Scientist: The target is a tannase/feruloyl esterase family alpha/beta hydrolase from Burkholderiaceae, possibly a single domain of it.
Target sequence: LVSLSKTIGAMNPDLSRFIARGGKLITMQGLADEVISPNQTIAYYDRLVARYGQERVDDFMRLYMAPGFQHGNGVFIPSVDLLGALDRWVSHDVSPETLLATDIVPATNGRTRPLCRYPAFPRYVGKGNVNRASSFVCAMS
Starting nanobody: QVQLVESGGGLVQAEGSLRLSCLVSGDTFESAELGWYRQAPGKQREFVARIRFSVSIKYADSVRGRFTISKDNSKKTLYLQMGSLQPEDTAVYYCRLNLFEVYWGQGTQVTVSS

Predicted starting complex, target first:
């Protein structure tokens, strides 16, 4: 069983049937999202961890926090190959760790950022072009 | 490019110990998910252990309590300390790095004799 999904509104953390069917879930949440709060998405993720343990959650769900995302009206509008990542996970057991986000806002000329697996975040390494993903590493806070 | 080089394999008696090392080139070591897999003769490659940021660690049930995964960010080296080795642990052991994509080492042979 394969799916891509937005964060479910945290009403029910019981995903036992989804997990039993081998479900995989990739969730992307905009950090500047005015409609769906990043805090609500993190709270739901934390409830899943509390219910199943971190080790088990890592086997079926990956959460990514995207810069500048405001339901497509923010400064950074990420394009990410989520279907490719999900396919590699389901078909080849290659779970997504870091994804590449490309900004589709024309004025940014295809700037990139690493899309880090929560709770890691992109940290500028102190040198290099701030508009290139290669100038960042995923780090823990 | 990312390259992974394993070492530390060899022949050891049952109940013995070995320490495997995996040297990783490039700047991706600290932020990558790192792991060990193994492949016994006639079997599929299987998961052994993985580590993420030195805090997210998982072991296969068959090695839990006997093996310890760790890493040294300054040396860009991933380790697998293997204790209480049994003949069933005989396999080629592979280092794996996952970040934007997966990279594998060439493998190192571990042979456990009775």
């Amino acid at each position: 069983l394969v799916s891509l999904s937005k964060t479910i509104g945290a009403m029910n953390p019981d995903l036992s049937r989804f997990i039993a069917r081998g479900g995989k879930l990739i969730t992307m949440q905009g950090l500047a999202d005015e409609v769906i709060s990043p805090n609500q998405t993190i709270a739901y993720y934390d409830r899943l961890v509390a219910r199943y343990g971190q080790e088990r959650v890592d086997d079926f769900m990956r959460l990514y926090m995207a810069p500048g995302f405001q339901h497509g009206n923010g400064v950074f509008i990420p394009s990410v190959d989520l279907l490719g990542a999900l396919d590699r996970w389901v078909s080849h057991d290659v779970s997504p760790e870091t994804l590449l986000a490309t900004d589709i806002v024309p004025a940014t000329n295809g700037r990139t950022r690493p899309l880090c697996r929560y709770p890691a975040f992109p940290r500028y390494v102190g040198k290099g072009n701030v508009n290139r993903a290669s100038s960042f590493v995923c780090a823990m806070s | 490019q990312v390259q992974l080089v394993e070492s530390g394999g060899g022949l050891v008696q049952a109940e013995g110990s070995l320490r495997l090392s995996c040297l990783v080139s490039g700047d991706t070591f600290e932020s990558a998910e790192l792991g060990w897999y193994r492949q016994a003769p006639g079997k599929q490659r299987e998961f052994v252990a993985r580590i993420r940021f030195s805090v997210s660690i998982k072991y296969a049930d068959s090695v839990r309590g006997r093996f310890t995964i760790s890493k040294d960010n300054s040396k860009k080296t991933l380790y697998l300390q293997m204790g209480s080795l049994q003949p069933e642990d005989t396999a080629v052991y592979y280092c794996r790095l996952n970040l934007f994509e997966v990279y594998w080492g060439q493998g190192t042979q571990v042979t456990v004799s009775s």
All structures and binding outcomes here are computed, not measured, and may be wrong.

Scientist: First variant, numbering each chain sequentially: F100→I. F100 sits in the binder's CDR3 and packs against the target's T98, L99, L100 and P114. Is this mutation predicted to bring about stronger binding than the template's?

Colleague: No; predicted binding matches the template, which stays as it is. I100 keeps only the packing on the target's T98. Isoleucine is still greasy but has no aromatic ring, which may explain the narrower contact. The lost contacts don't register in the ranking.

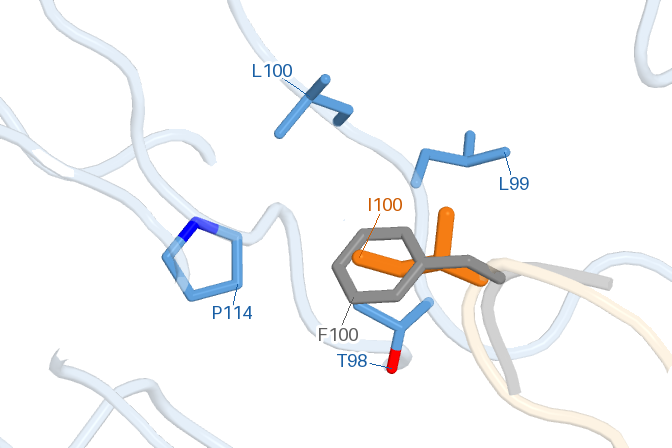
Close-up of F100→I with the target's T98, L99, L100 and P114; the old side chain is gray, the new one orange and the target's residues blue. In every panel, a dashed line is a polar contact in that particular model; the text follows the consensus of the predictions, so the two can differ.

Scientist: quick q: do S31→L, L99→V and F100→I together make the binder bind the target better, as predicted? S31, in CDR1, packs on the target's C138. L99, in CDR3, packs on T98 and shares a backbone-to-backbone H-bond with it. F100 has the contacts just described.

Colleague: No, it is predicted to bind far worse, so the template stands. The model can't settle on a pose, so there are no new contacts to read. F100→I alone comes out about even, so the trouble probably involves S31→L, L99→V or the combination. The contacts don't say which.

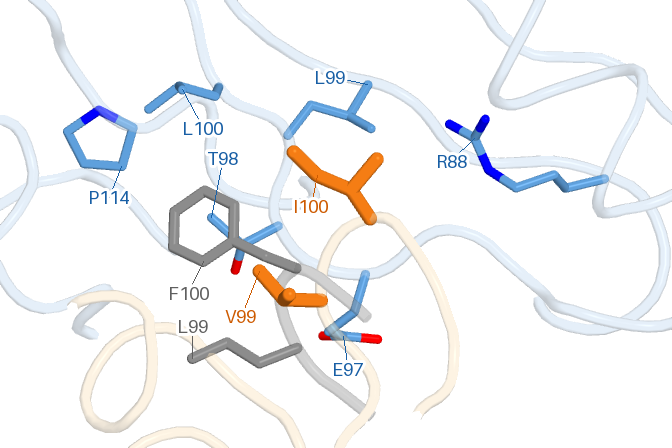
Close-up of F100→I and L99→V with the target's R88, E97, T98, L99, L100 and P114.

Scientist: Indicate whether R52→P raises, lowers or preserves predicted binding. R52 is in CDR2. It packs on the target's E97 and R117, forms a salt bridge with E97, and its side chain H-bonds to the backbone of R117, though its charge also sits near that arginine's.

Colleague: Lowers it, by a large margin; the template is unchanged. No reliable placement comes out for P52. Proline is small, rigid and uncharged, so it likely replaces none of what R52 was doing.

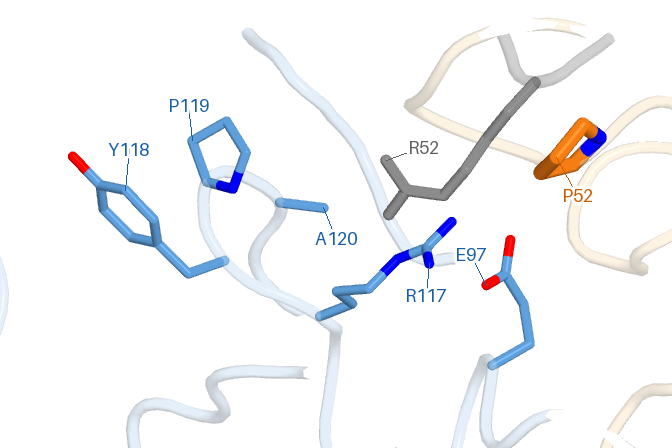
Close-up of R52→P with the target's E97, R117, Y118, P119 and A120.

Scientist: Are R50→N, Y59→H and N98→F predicted to bring about stronger binding than the template's? R50, in CDR2, forms a salt bridge with the target's D59 but lies near the like-charged R62. Y59, also CDR2, makes only marginal contact with E55. N98, in CDR3, uses its side chain to H-bond to the backbone of S95.

Colleague: No, predicted binding weakens greatly, and the template stays. The interface can't be modelled with confidence. Phenylalanine's side chain can't H-bond, so the link to the target's S95 is probably lost, but three mutations arrive together and none can be singled out.

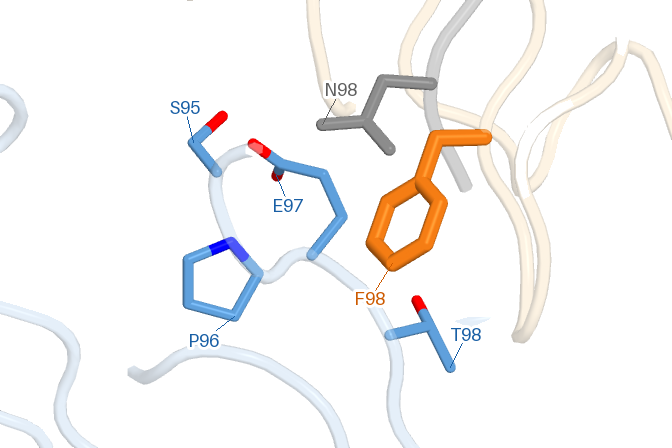
Close-up of N98→F with the target's S95, P96, E97 and T98.

Scientist: quick q: do the predictions have R50→Y, R52→V and N98→L making the binder bind the target better? The two arginines hold the salt bridges to the target's D59 and E97, and N98 holds the H-bond to S95.

Colleague: No, it's predicted to bind far worse, and the template carries on. Again the model gives no trustworthy pose. Valine and leucine can't form a salt bridge or a side-chain H-bond, so several polar contacts are probably lost at once. How the loss divides among the three is unknown.

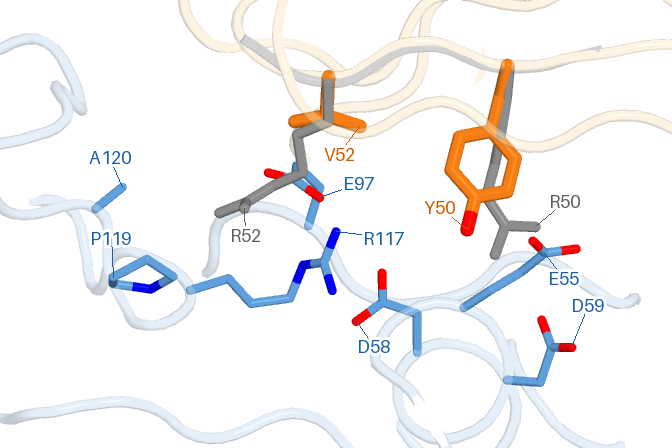
Close-up of R52→V and R50→Y, laid onto the earlier design's pose, with the target's E55, D58, D59, E97, R117, P119 and A120.

Scientist: Indicate whether E33→L, Y59→F and V102→I raise, lower or preserve predicted binding. E33, in CDR1, forms a salt bridge with the target's R117 and packs on E97, despite the like charge there. Y59 grazes E55, and V102, in CDR3, packs on V94.

Colleague: Lower it, again by a large margin, so the template holds. The binder can't be placed confidently. L33 has no charge to pair with the target's R117, which may contribute, but the other two mutations can't be excluded.

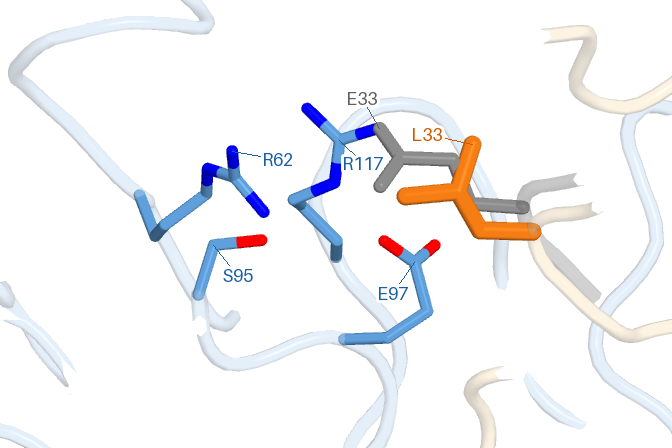
Close-up of E33→L with the target's R62, S95, E97 and R117.

Scientist: Are S31→L, R50→Y and R52→G expected to bring about stronger binding than the template's? They touch the packing on the target's C138 and the salt bridges to D59 and E97.

Colleague: No, binding is expected to weaken greatly; the template is kept. No dependable pose emerges. Glycine has no side chain, so everything R52's side chain did is gone, though the shares of S31→L and R50→Y stay unresolved.

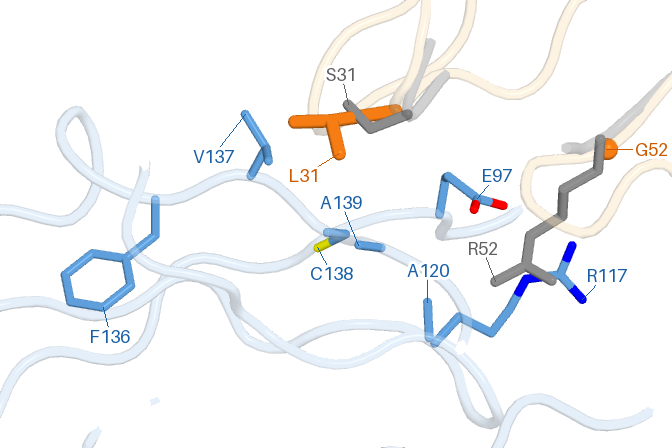
Close-up of R52→G and S31→L, laid onto the earlier design's pose, with the target's E97, R117, A120, F136, V137, C138 and A139.

Scientist: quick q: is F100→Y predicted to make the binder bind the target better? F100 still packs on the target's T98, L99, L100 and P114.

Colleague: Yes, predicted binding goes up, and this variant becomes the template. Y100 keeps packing on the target's T98, L99 and L100 but no longer on P114. Elsewhere, S31 swaps its packing on C138 for a side-chain H-bond to that residue's backbone. Tyrosine keeps the aromatic ring and adds a hydroxyl, which may be what helps, though no new H-bond from Y100 itself appears.

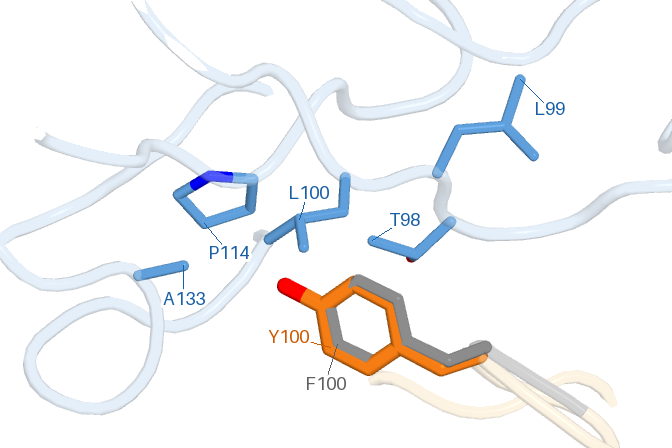
Close-up of F100→Y with the target's T98, L99, L100, P114 and A133.

Scientist: On that new template, indicate whether E33→K, R50→A and R96→T raise, lower or preserve predicted binding. E33 pairs with the target's R117, R50 with D59, and R96, in CDR3, lightly touches D93 and V94.

Colleague: Lower it, so the template with Y100 stays. K33 packs on the target's E97 and H-bonds with S95, but its positive charge now sits near R62 and R117. A50 and T96 make no steady contact. Binder residue Y37 picks up contacts with D93 and V94, while K58 stops packing on E55. Like charge around K33 and the lost R50 salt bridge are plausible causes, not separable here.

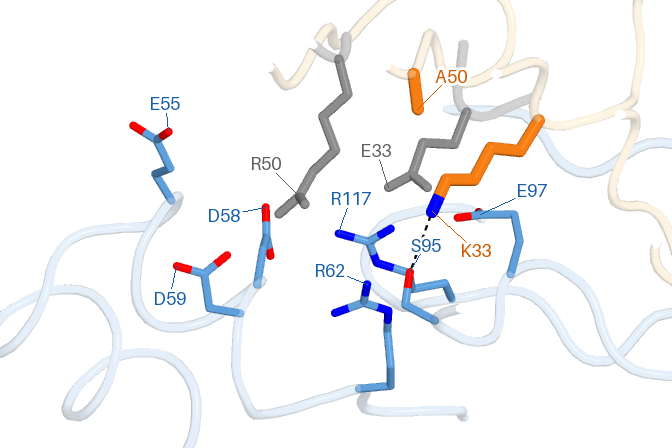
Close-up of E33→K and R50→A with the target's E55, D58, D59, R62, S95, E97 and R117.

Scientist: Are R50→L, R96→S and Y100→R predicted to bring about stronger binding than the template's? R50 has its salt bridge with the target's D59, R96 its light touch on D93 and V94, and Y100 its packing on T98, L99 and L100.

Colleague: No, binding is predicted to weaken greatly, and the template doesn't change. The model can't commit to a pose. R100 would put a charge beside the target's two leucines in place of an aromatic ring, a likely poor match, but the other two mutations may matter too.

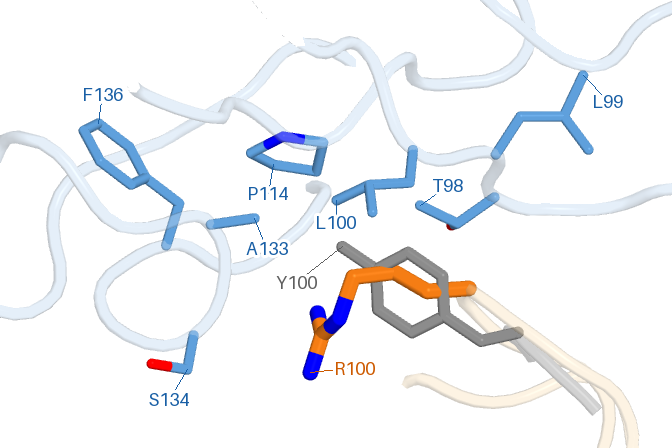
Close-up of Y100→R with the target's T98, L99, L100, P114, A133, S134 and F136.

Scientist: quick q: by prediction, do S31→N, F53→T and R96→G make the binder bind the target better? S31 H-bonds to the backbone of the target's C138, F53, in CDR2, packs on A120 and M140, and R96 grazes D93 and V94.

Colleague: No, it's predicted to bind far worse; the template remains. N31 shifts to packing on the target's V137, while T53 and G96 have no steady contact. Threonine is smaller than phenylalanine and has no ring, so it probably can't fill the space by A120 and M140. The blame still can't be pinned on one mutation.

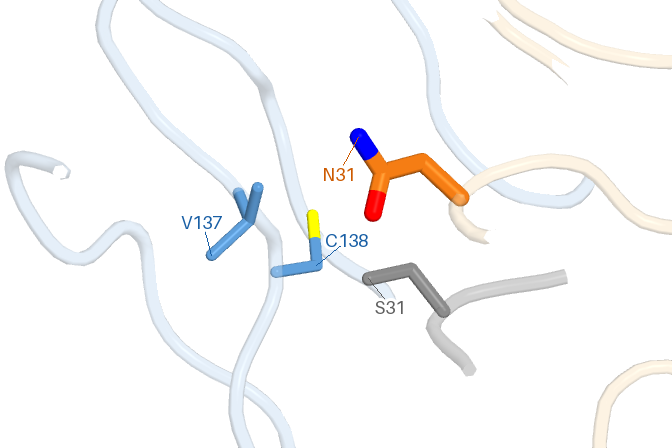
Close-up of S31→N with the target's V137 and C138.

Scientist: Indicate whether E33→R, on its own, raises, lowers or preserves predicted binding. E33 still has its salt bridge with the target's R117 and its uneasy place beside E97.

Colleague: Lowers it, by a large margin, so E33 stays in the template. R33 packs on the target's E97 and H-bonds with S95, but the R117 salt bridge is gone and the like-charged R62 is close. The binder's own R50 and R52 are also in this region, so there may simply be too much positive charge.

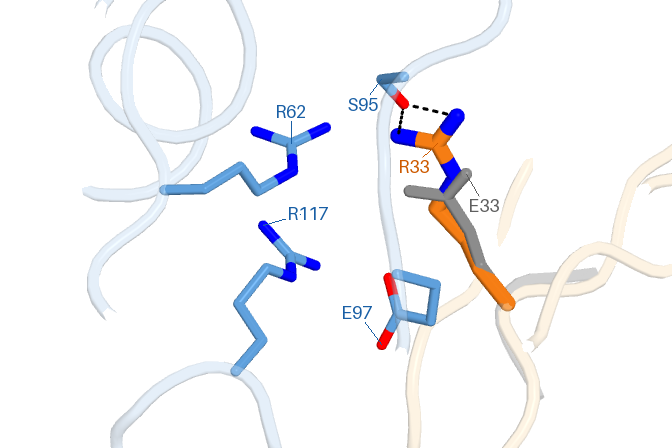
Close-up of E33→R with the target's R62, S95, E97 and R117.

Scientist: Are R50→H, R52→W and I57→T predicted to bring about stronger binding than the template's? R50 pairs with the target's D59, R52 with E97 and the backbone of R117, and I57, in CDR2, just brushes E55.

Colleague: Yes, stronger binding is predicted, and all three mutations go into the template. W52 packs on the target's R117, P119, A120 and M140. H50 makes no steady contact, and T57 still only brushes E55. R96 now H-bonds to the backbone of D93, and N98 also packs on E97. A broad aromatic surface at 52 probably makes up for the lost salt bridges, though the gain belongs to the trio.

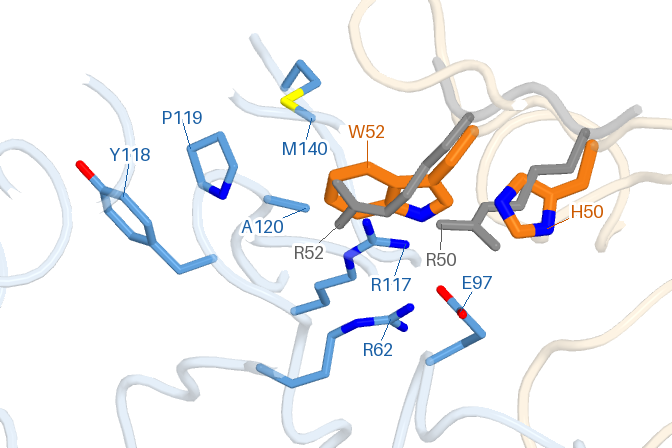
Close-up of R52→W and R50→H with the target's R62, E97, R117, Y118, P119, A120 and M140.

Scientist: quick q: are F53→L, N98→T and L99→A predicted to make this template bind the target better? F53 now packs on the target's A139 and M140, N98 H-bonds to the backbone of S95 and packs on E97, and L99 has its packing and backbone H-bond with T98.

Colleague: No, it's predicted to bind far worse, so the template is retained. There is no pose to trust. All three side chains get smaller or change shape, which may loosen the fit, but the culprit isn't identified.

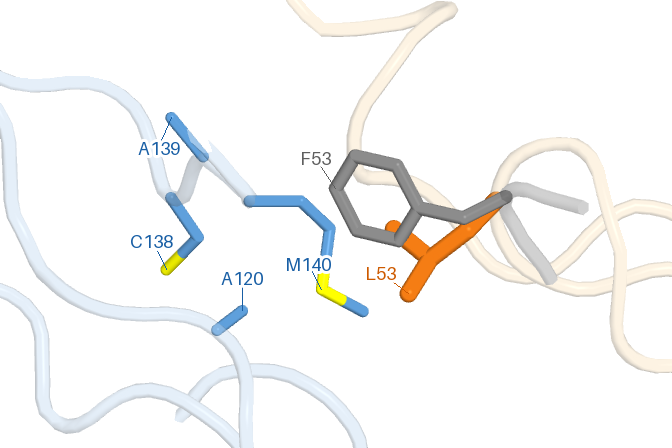
Close-up of F53→L, laid onto the earlier design's pose, with the target's A120, C138, A139 and M140.

Scientist: Indicate whether F53→M, V55→I and Y59→W raise, lower or preserve predicted binding. F53 packs on the target's A139 and M140; V55, in CDR2, lightly touches Q54 and M140; Y59 does the same with E55.

Colleague: Preserve it, so the template isn't replaced. M53 packs only on the target's M140, I55 gains packing on P119 and M140, W59 still just touches E55, and W52 loses M140. One greasy contact seems to be traded for another.

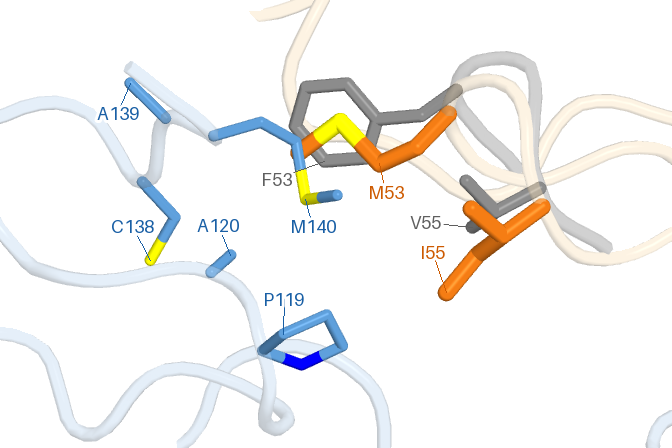
Close-up of F53→M and V55→I with the target's P119, A120, C138, A139 and M140.

Scientist: Are T28→Y, E33→R and L99→A predicted to bring about stronger binding than the template's? T28, in CDR1, has no steady contact. E33 packs on the target's E97 with like charges close, and no longer has the R117 salt bridge. L99 packs on T98 and shares the backbone H-bond.

Colleague: Yes, stronger binding is predicted, and the three mutations are carried forward. R33 forms a salt bridge with the target's E97 and H-bonds with S95, though R62 and R117 are still close by. A99 keeps the backbone H-bond but not the packing, and Y28 touches nothing steadily. R33 may fare better here than before because the binder's R50 and R52 are gone, easing the crowding of positive charge. The trio shares the credit.

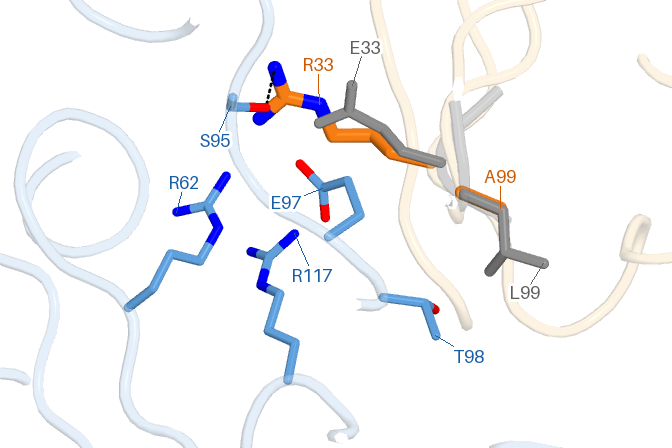
Close-up of E33→R and L99→A with the target's R62, S95, E97, T98 and R117.

Scientist: So which design is best overall, and how does it compare with the start?

Colleague: This latest one, predicted to bind far better than the starting nanobody, with a confidently modelled interface. It differs by T28→Y, E33→R, R50→H, R52→W, I57→T, L99→A and F100→Y.
Final design: QVQLVESGGGLVQAEGSLRLSCLVSGDYFESARLGWYRQAPGKQREFVAHIWFSVSTKYADSVRGRFTISKDNSKKTLYLQMGSLQPEDTAVYYCRLNAYEVYWGQGTQVTVSS

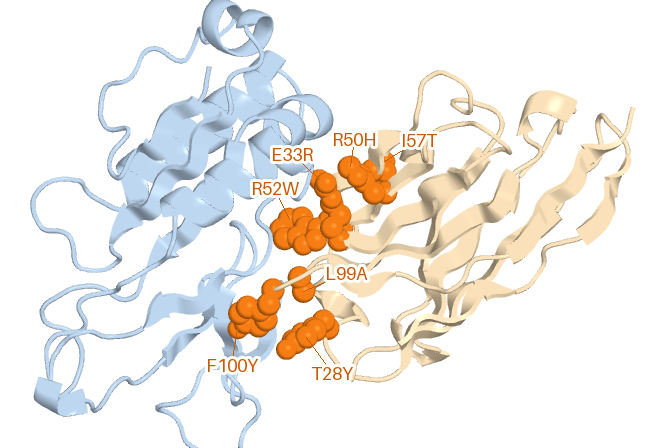
The whole final complex, with the target pale blue, the binder pale orange and the side chains that differ from the start shown as orange spheres.

Scientist: What does this target seem to want from a binder?

Colleague: The predictions favor a greasy, partly aromatic CDR2. W52 packs on the target's R117, P119, A120 and M140, while proline alone, or valine or glycine in combinations, fares far worse there. F53 packs on A120, A139 and M140. Methionine is tolerated in one combination, while threonine and leucine appear only in failing ones.

In CDR3, an aromatic at 100 suits the target's T98, L99 and L100. Tyrosine is favored over phenylalanine, isoleucine is about level with phenylalanine, and arginine appears only in a failing group. N98 is worth keeping for its H-bond to the backbone of S95, since every variant that replaces it does far worse, though always with other changes. At 99 the backbone H-bond to T98 may matter more than side-chain size, but alanine both wins and loses, depending on its companions.

Charge depends on context. Position 33 faces the target's E97, with R62 and R117 nearby. Arginine there is favored only once the binder's R50 and R52 are gone; beside them, it does far worse. The R50 salt bridge with D59 looks dispensable, given that H50 sits in a better design without steady contact.

At 31, a small serine by the target's C138 is the safer choice, as leucine and asparagine occur only in failing combinations. K58 and R64 form salt bridges with the target's acidic D59 and E55, as modelled, but neither is ever varied, so their importance is untested.

What to avoid, then, is piling positive charge near R62 and R117, or shrinking the side chains that cover the greasy patch around A120 and M140.